# Mutating a minibinder against a Mesorhizobium prophage protein

The target was a prophage protein from Mesorhizobium, possibly a single domain of it. Its binding site lay along helices, where a long strip of largely hydrophobic side chains ran among polar and charged ones.

Target sequence: MTGPSDNLNDLEGDILNLSTLMSVIFDVVVESDTDANIQRLLWIARDLAEQLTATASACHHKVMSERRAAA

Starting 82-residue minibinder: NPDDDKKASSILVALFNIQSSLNFKLAELANDPDDIRAALESIISLSEKIIKFSDSEEVKKVAEKQLKEAKEKIEEAEKESQ

This is the structural model for those sequences.
């Protein structure tokens, strides 16, 4: 990862992967009664979303700092 | 570059929305009242961030509705813990 645009493109890919995972989990919930494995998968997905959010927040801050410096 | 500003903000709002969806589902399915409350509190925090960061009035309106819903659910859960 070398610059804000490269970091943002990587994040978009990670978001697509996460969205695909959520779609699979939600489909399983619709087709069956909730069990502990489904809740565990949701906890894992939430933890990943929180990690990606931390990365995205850092990237957003860097983008805003570079905009201010360029102005 | 101006595309990076919009892309970075859009990514954050998308991630806040993803987290909210997961927390609503977890609150719906969880058995432990502490887990339910934690998920609802996260939705409140995420909704407040969406309202702060989004330039879209439509997105903000959805976030305000989610914020109200999560607060109402916490109040119901606290009554049941009496």
């Amino acid at each position: 990862m070398t610059g804000p645009s490269d970091n943002l493109n990587d994040l978009e890919g990670d978001i697509l992967n996460l969205s695909t995972l959520m779609s699979v989990i939600f489909d399983v919930v619709v087709e069956s009664d909730t069990d502990a494995n489904i809740q565990r998968l949701l906890w894992i997905a939430r933890d990943l979303a929180e990690q990606l959010t931390a990365t995205a927040s850092a990237c957003h801050h860097k983008v805003m700092s570079e905009r201010r410096a360029a102005a | 570059n101006p595309d990076d500003d919009k892309k970075a903000s859009s990514i954050l709002v998308a991630l806040f929305n993803i987290q909210s969806s997961l927390n609503f589902k977890l609150a719906e399915l969880a058995n432990d009242p502490d887990d339910i409350r934690a998920a609802l509190e996260s939705i409140i925090s995420l909704s407040e961030k969406i309202i702060k960061f989004s330039d879209s009035e439509e997105v903000k309106k959805v976030a305000e509705k989610q914020l109200k819903e999560a607060k109402e659910k916490i109040e119901e859960a606290e009554k049941e813990s009496q």

The starting binder met this site through helix 1. Its I11, L12, L15, I18, L22 and L26 supplied much of the nonpolar face, while its D4, D5 and K7 made polar contacts at one end. All structures and mutation effects here came from computed predictions, not measurements.

## 1. A39→F

With A39→F in helix 2, the design ranked lower than the starting binder, which remained the current lead. The alanine had only grazed target R46, whereas the phenylalanine lay against both W43 and R46 of the target. The added contact did not explain the drop, though a bulky ring may have fitted awkwardly on a patch already used by binder L26.

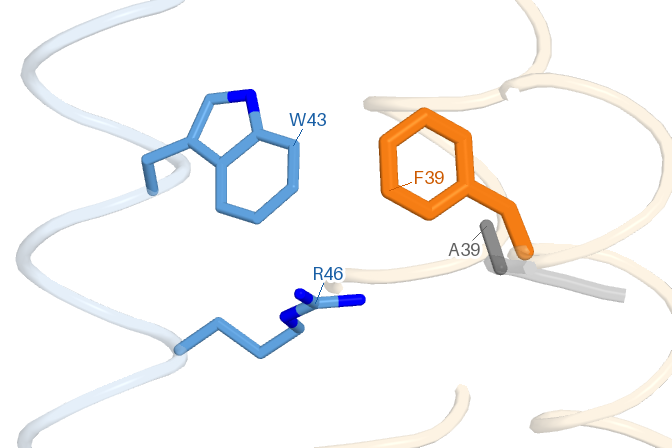
A39→F beside target W43 and R46, with the old side chain in gray, the new one in orange and target residues in blue. Throughout, dashed lines are the polar contacts of just the one model drawn; the description keeps to bonds found in a majority of the models.

## 2. L22→I

L22→I in helix 1 ranked higher and became the current lead. The leucine had contacted target M22, F26, A45 and R46, and the isoleucine traded F26 for L42 while keeping the rest. Elsewhere, binder L26 reached target Q39 and binder L29 reached target I38, while binder Q19 lost target E50 and binder N23 lost its hydrogen bond to target R46.

Isoleucine is the same size as leucine but branches closer to the backbone. That shape may have let this end of the helix settle more snugly against the target.

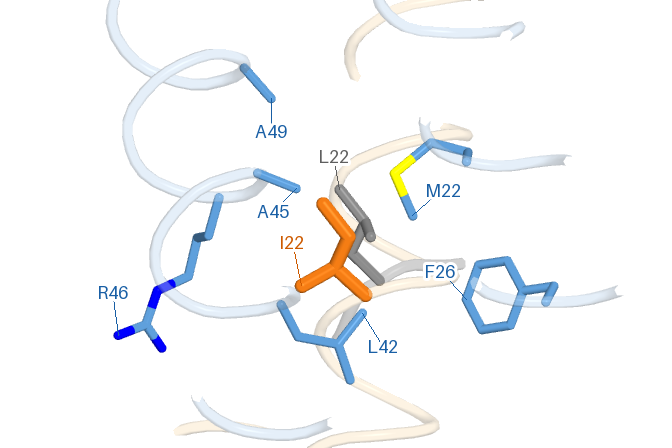
L22→I among target M22, F26, L42, A45, R46 and A49.

## 3. N23→D

The design carrying N23→D in helix 1 ranked lower than the current lead. The asparagine had been in marginal contact with target R46, and the aspartate formed a salt bridge with it. That arginine also gained a hydrogen bond from binder S42 but lost its contact with binder L26. The new polar interactions may not have repaid the lost nonpolar contact and the cost of partly burying a charge.

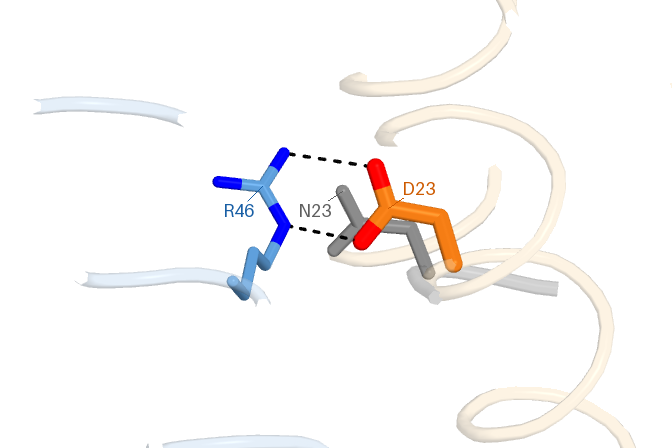
N23→D shown with target R46.

## 4. K25→L

K25→L, also in helix 1, ranked far lower. The lysine had rested against target F26, V30 and L42, but the leucine did not reach V30. Other contacts went too: binder I18 with target M22, binder I22 with target L42, and binder L26 with target Q39. Lysine can lay its long carbon chain across a hydrophobic patch while leaving its charge in water, and the shorter, branched leucine probably could not cover the same ground.

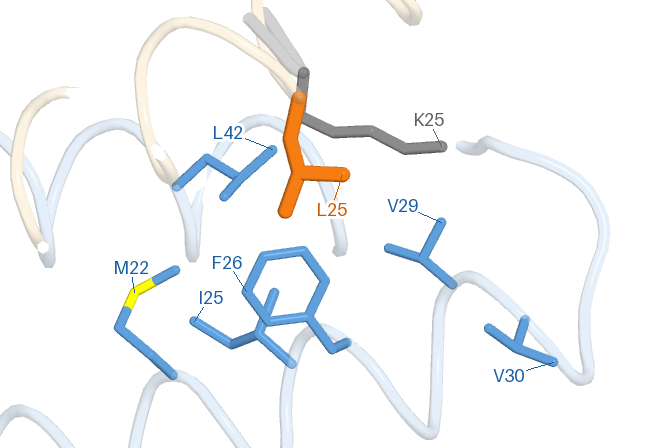
K25→L with nearby target residues, including F26, V30 and L42.

## 5. L26→I

Making L26→I in helix 1 left the design ranked far lower. The isoleucine kept the leucine's contacts with target L42, W43 and R46 but lost Q39. Binder I18, I22 and L29 also parted from target M22, L42 and I38, respectively. New contacts from binder Q19 to target E50 and binder D35 to target W43 evidently did not compensate. The swap that helped at binder position 22 seems here to have unsettled the fit over several helical turns.

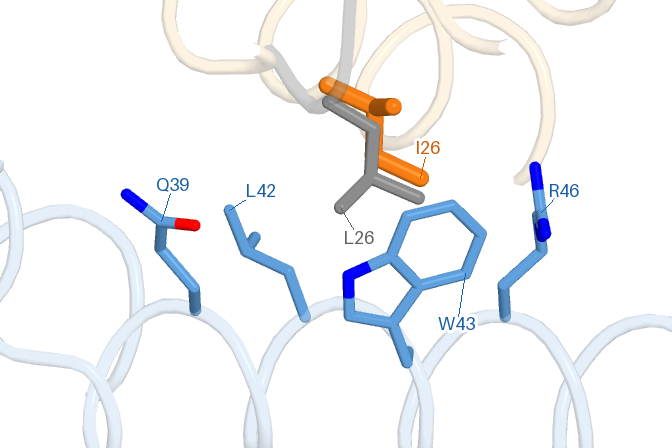
L26→I next to target Q39, L42, W43 and R46.

## 6. A8→S

Near the start of helix 1, A8→S ranked about the same and was not kept. The serine retained the alanine's contacts with target L8 and H60 and added a hydrogen bond to the histidine. There was apparently room for a hydroxyl, but its bond may only have replaced one that water would otherwise make.

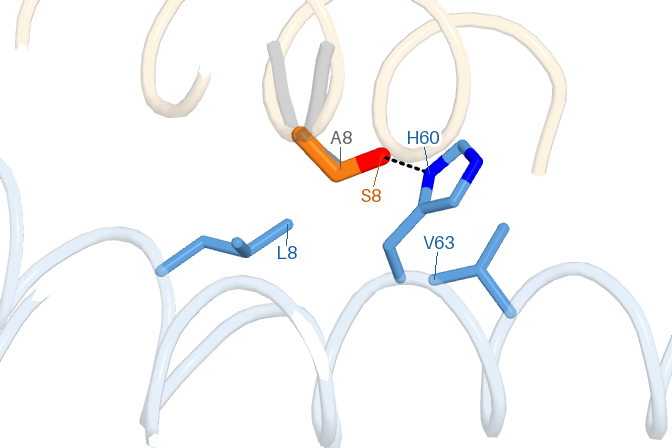
A8→S with target L8, H60 and V63.

## 7. D5→Q

The ranking hardly moved with D5→Q in helix 1, so the current lead stood. The aspartate had formed a salt bridge with target R67, while the glutamine leaned on target V63 and M64 instead. Either the salt bridge contributed little, as is common for exposed charge pairs, or the new contacts roughly made up for it.

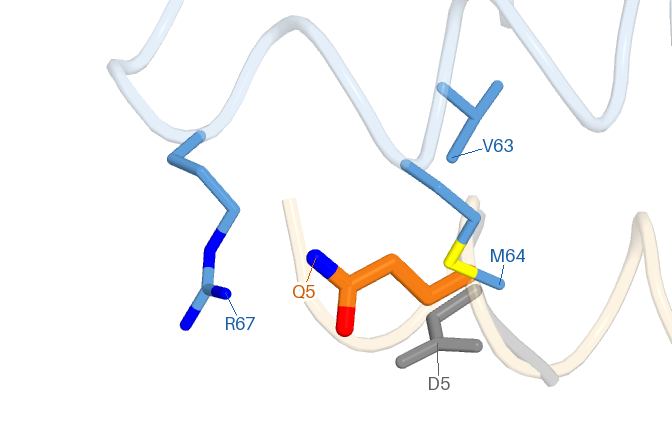
D5→Q near target V63, M64 and R67.

## 8. I22→W

I22→W ranked far lower than the current lead. The isoleucine had nestled among target M22, L42, A45 and R46; with tryptophan, the binder could not be placed reliably, leaving no new contacts to interpret. Since both leucine and isoleucine had fitted at this helix 1 position, the likeliest reading is that the indole ring was too large.

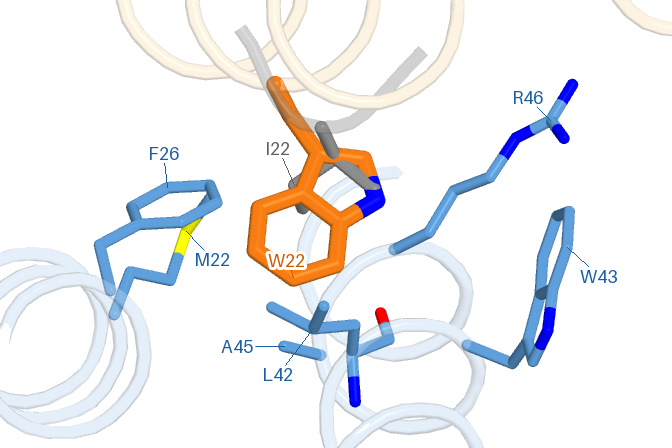
I22→W amid target M22, F26, L42, W43, A45 and R46.

## 9. F16→H

With F16→H in the middle of helix 1, the design ranked far lower. The phenylalanine had pressed against target T53, which the histidine only brushed, and binder F53 on helix 2 lost its contact with target H60. Histidine is smaller and more polar, so it probably covered the threonine less well. The phenylalanine may also have helped position the neighboring binder helix.

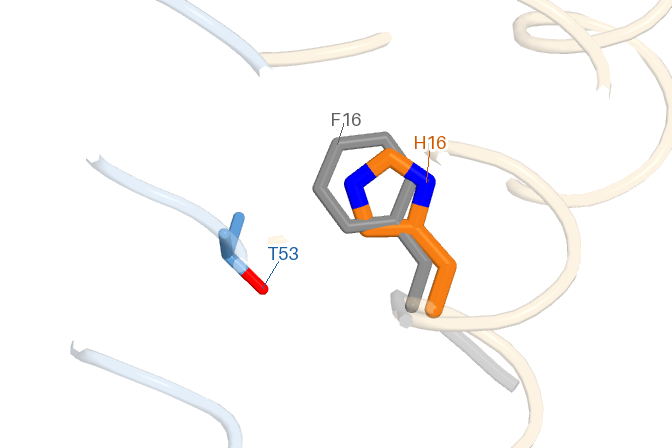
F16→H beside target T53.

## 10. Q19→A

Q19→A, a turn further along helix 1, ranked far lower. The glutamine had touched target A49 and hydrogen-bonded to target T53, and the alanine design gave no dependable binding arrangement. A methyl group has neither the reach nor the polar atoms to do the same job. Hydrogen bonds are directional, so this one may have helped set the register of an otherwise largely hydrophobic stretch.

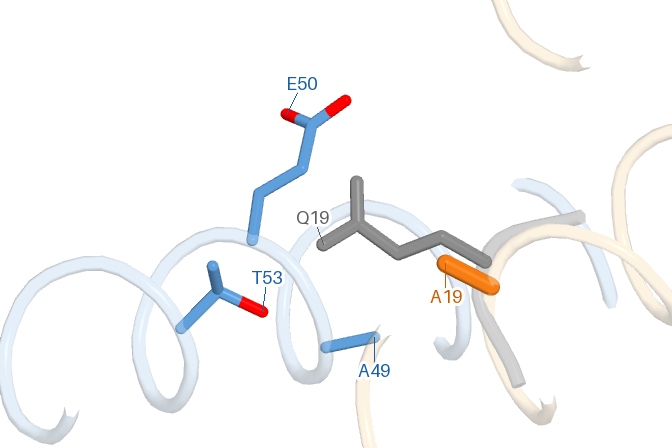
Q19→A with target A49, E50 and T53.

## 11. F53→H

On helix 2, F53→H ranked about level with the current lead and was not carried forward. The phenylalanine had sat against target H60, and the new histidine made only glancing contact with it. This interaction therefore looked peripheral, which suggests that its loss was not the main trouble with F16→H.

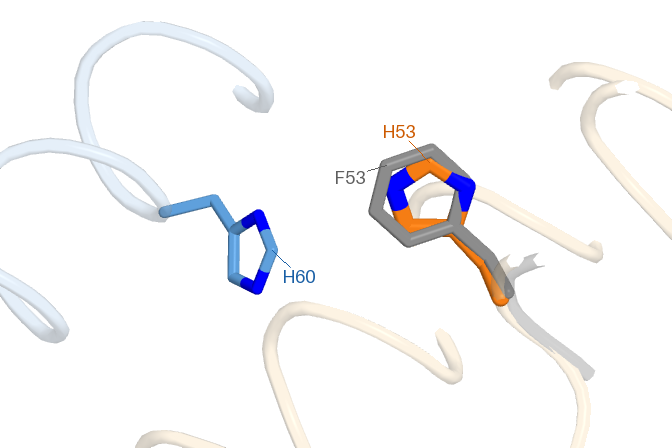
Binder mutation F53→H next to target H60.

## 12. L12→D

The L12→D design ranked far lower. From helix 1, the leucine had covered target A56, S57 and H60, but with aspartate the prediction did not settle on a trustworthy complex. The mutation probably removed useful hydrophobic surface while pushing a carboxylate into a sheltered spot, where shedding water is costly.

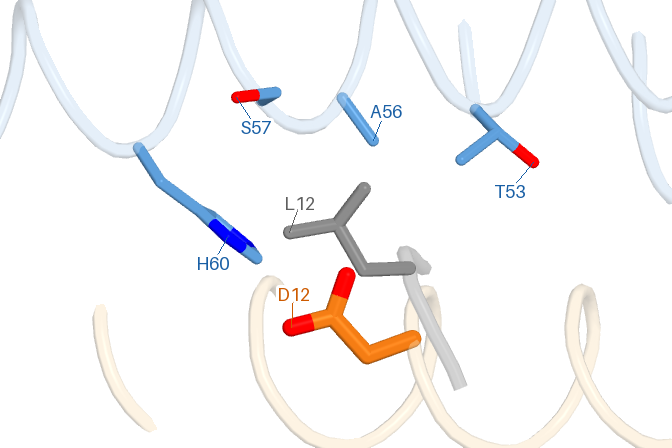
L12→D among target T53, A56, S57 and H60.

## 13. S9→R

S9→R in helix 1 ranked higher, joining L22→I in the current lead. The serine had scarcely reached target H60, whereas the arginine lay against it, and binder D5 gained a hydrogen bond to the same histidine. The longer side chain plausibly extended the edge of the interface and helped organize the groups around that ring. Both contacts appeared together, so their contributions could not be separated.

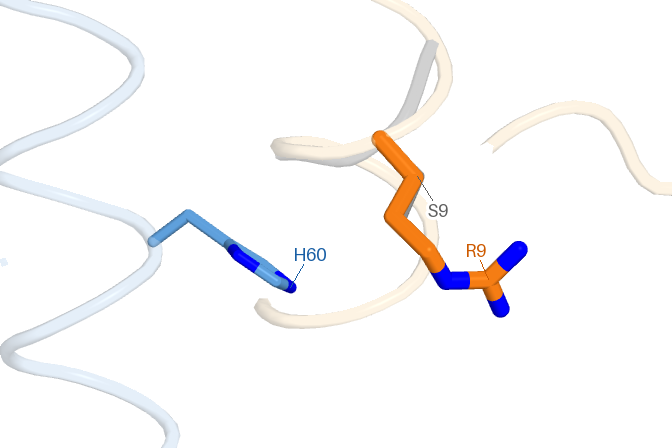
S9→R shown with target H60.

## 14. I18→Q

Against the updated lead, I18→Q in helix 1 ranked far lower. Like the isoleucine, the glutamine contacted target L18 and M22, and it added a hydrogen bond to the backbone of target I15. Binder N23 regained its hydrogen bond to target R46, while binder L29 lost target D35. Burying a polar amide against leucine and methionine likely cost more than the extra bonds returned.

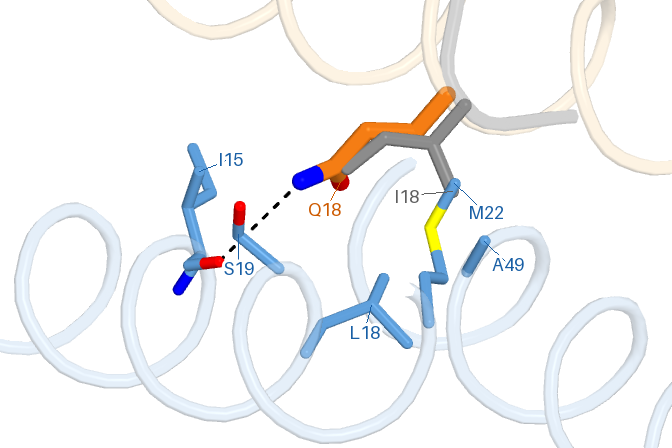
Binder mutation I18→Q with target I15, L18, S19, M22 and A49.

## 15. P2→E

P2→E, at the tip of helix 1, left the ranking essentially unchanged and was not kept. Neither the proline nor the glutamate made any consistent contact with the target, as expected for a position outside the interface.

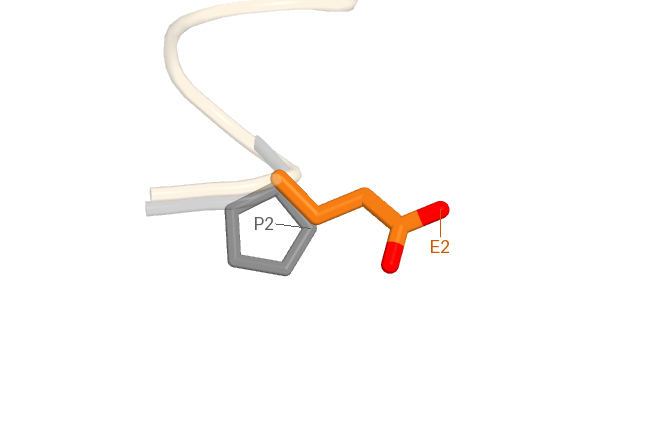
P2→E, with no target residue close enough to be drawn.

## 16. A8→Q

With A8→Q in helix 1, the design ranked far lower. The alanine had been tucked against target L8 and H60, and with glutamine the binder's placement became too uncertain to read. Serine had been tolerated here, so size is a more likely cause than polarity alone: the helices probably passed too close for a long side chain.

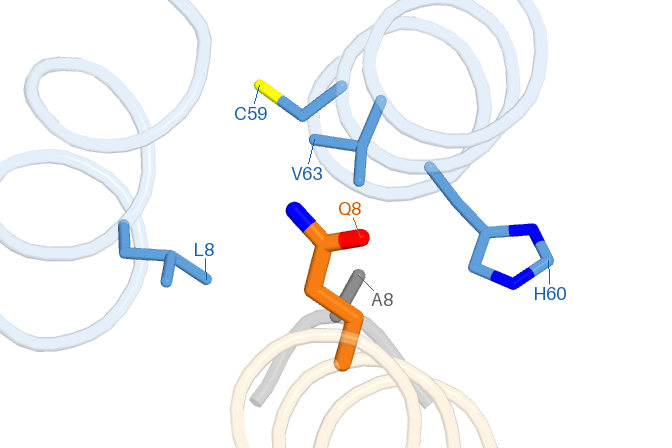
A8→Q near target L8, C59, H60 and V63.

## The resulting binder

The best design was the one from step 13, carrying L22→I and S9→R. It ranked far higher than the starting binder, and its interface was predicted with confidence.

Final sequence: NPDDDKKARSILVALFNIQSSINFKLAELANDPDDIRAALESIISLSEKIIKFSDSEEVKKVAEKQLKEAKEKIEEAEKESQ

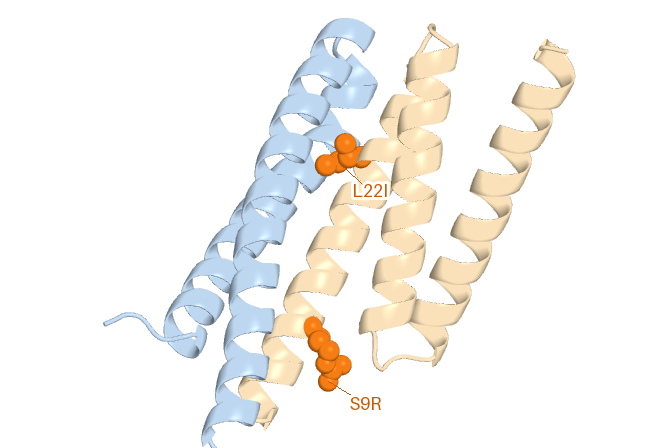
The whole final complex, with the target in pale blue, the binder in pale orange and the side chains from S9→R and L22→I as orange spheres.

## What this target wants from a binder

The predictions favored one long helix with a closely fitted hydrophobic face. On the binder, that meant leucine at 12, phenylalanine at 16, isoleucine at 18 and 22, and leucine at 26, with the branching of the last two mattering. Binder I11, L15 and L29 also lined the interface but were never varied.

Around that core, the predictions favored a small residue, alanine or serine, at binder position 8, and long side chains at three others: R9 against target H60, Q19 hydrogen-bonded to target T53, and K25 across target F26, V30 and L42. Binder positions 2, 5 and 53 each tolerated the one replacement tried, although D5 was tested before it gained its bond to target H60.

For predicted binding, the binder changes to avoid were polar or charged replacements at 12, 16 and 18, added bulk at 8, 22 and 39, shortening at 19 and 25, isoleucine at 26, and aspartate at 23. An extra hydrogen bond or salt bridge did not reliably raise the ranking, and the predictions generally favored preserving the nonpolar fit along the helix.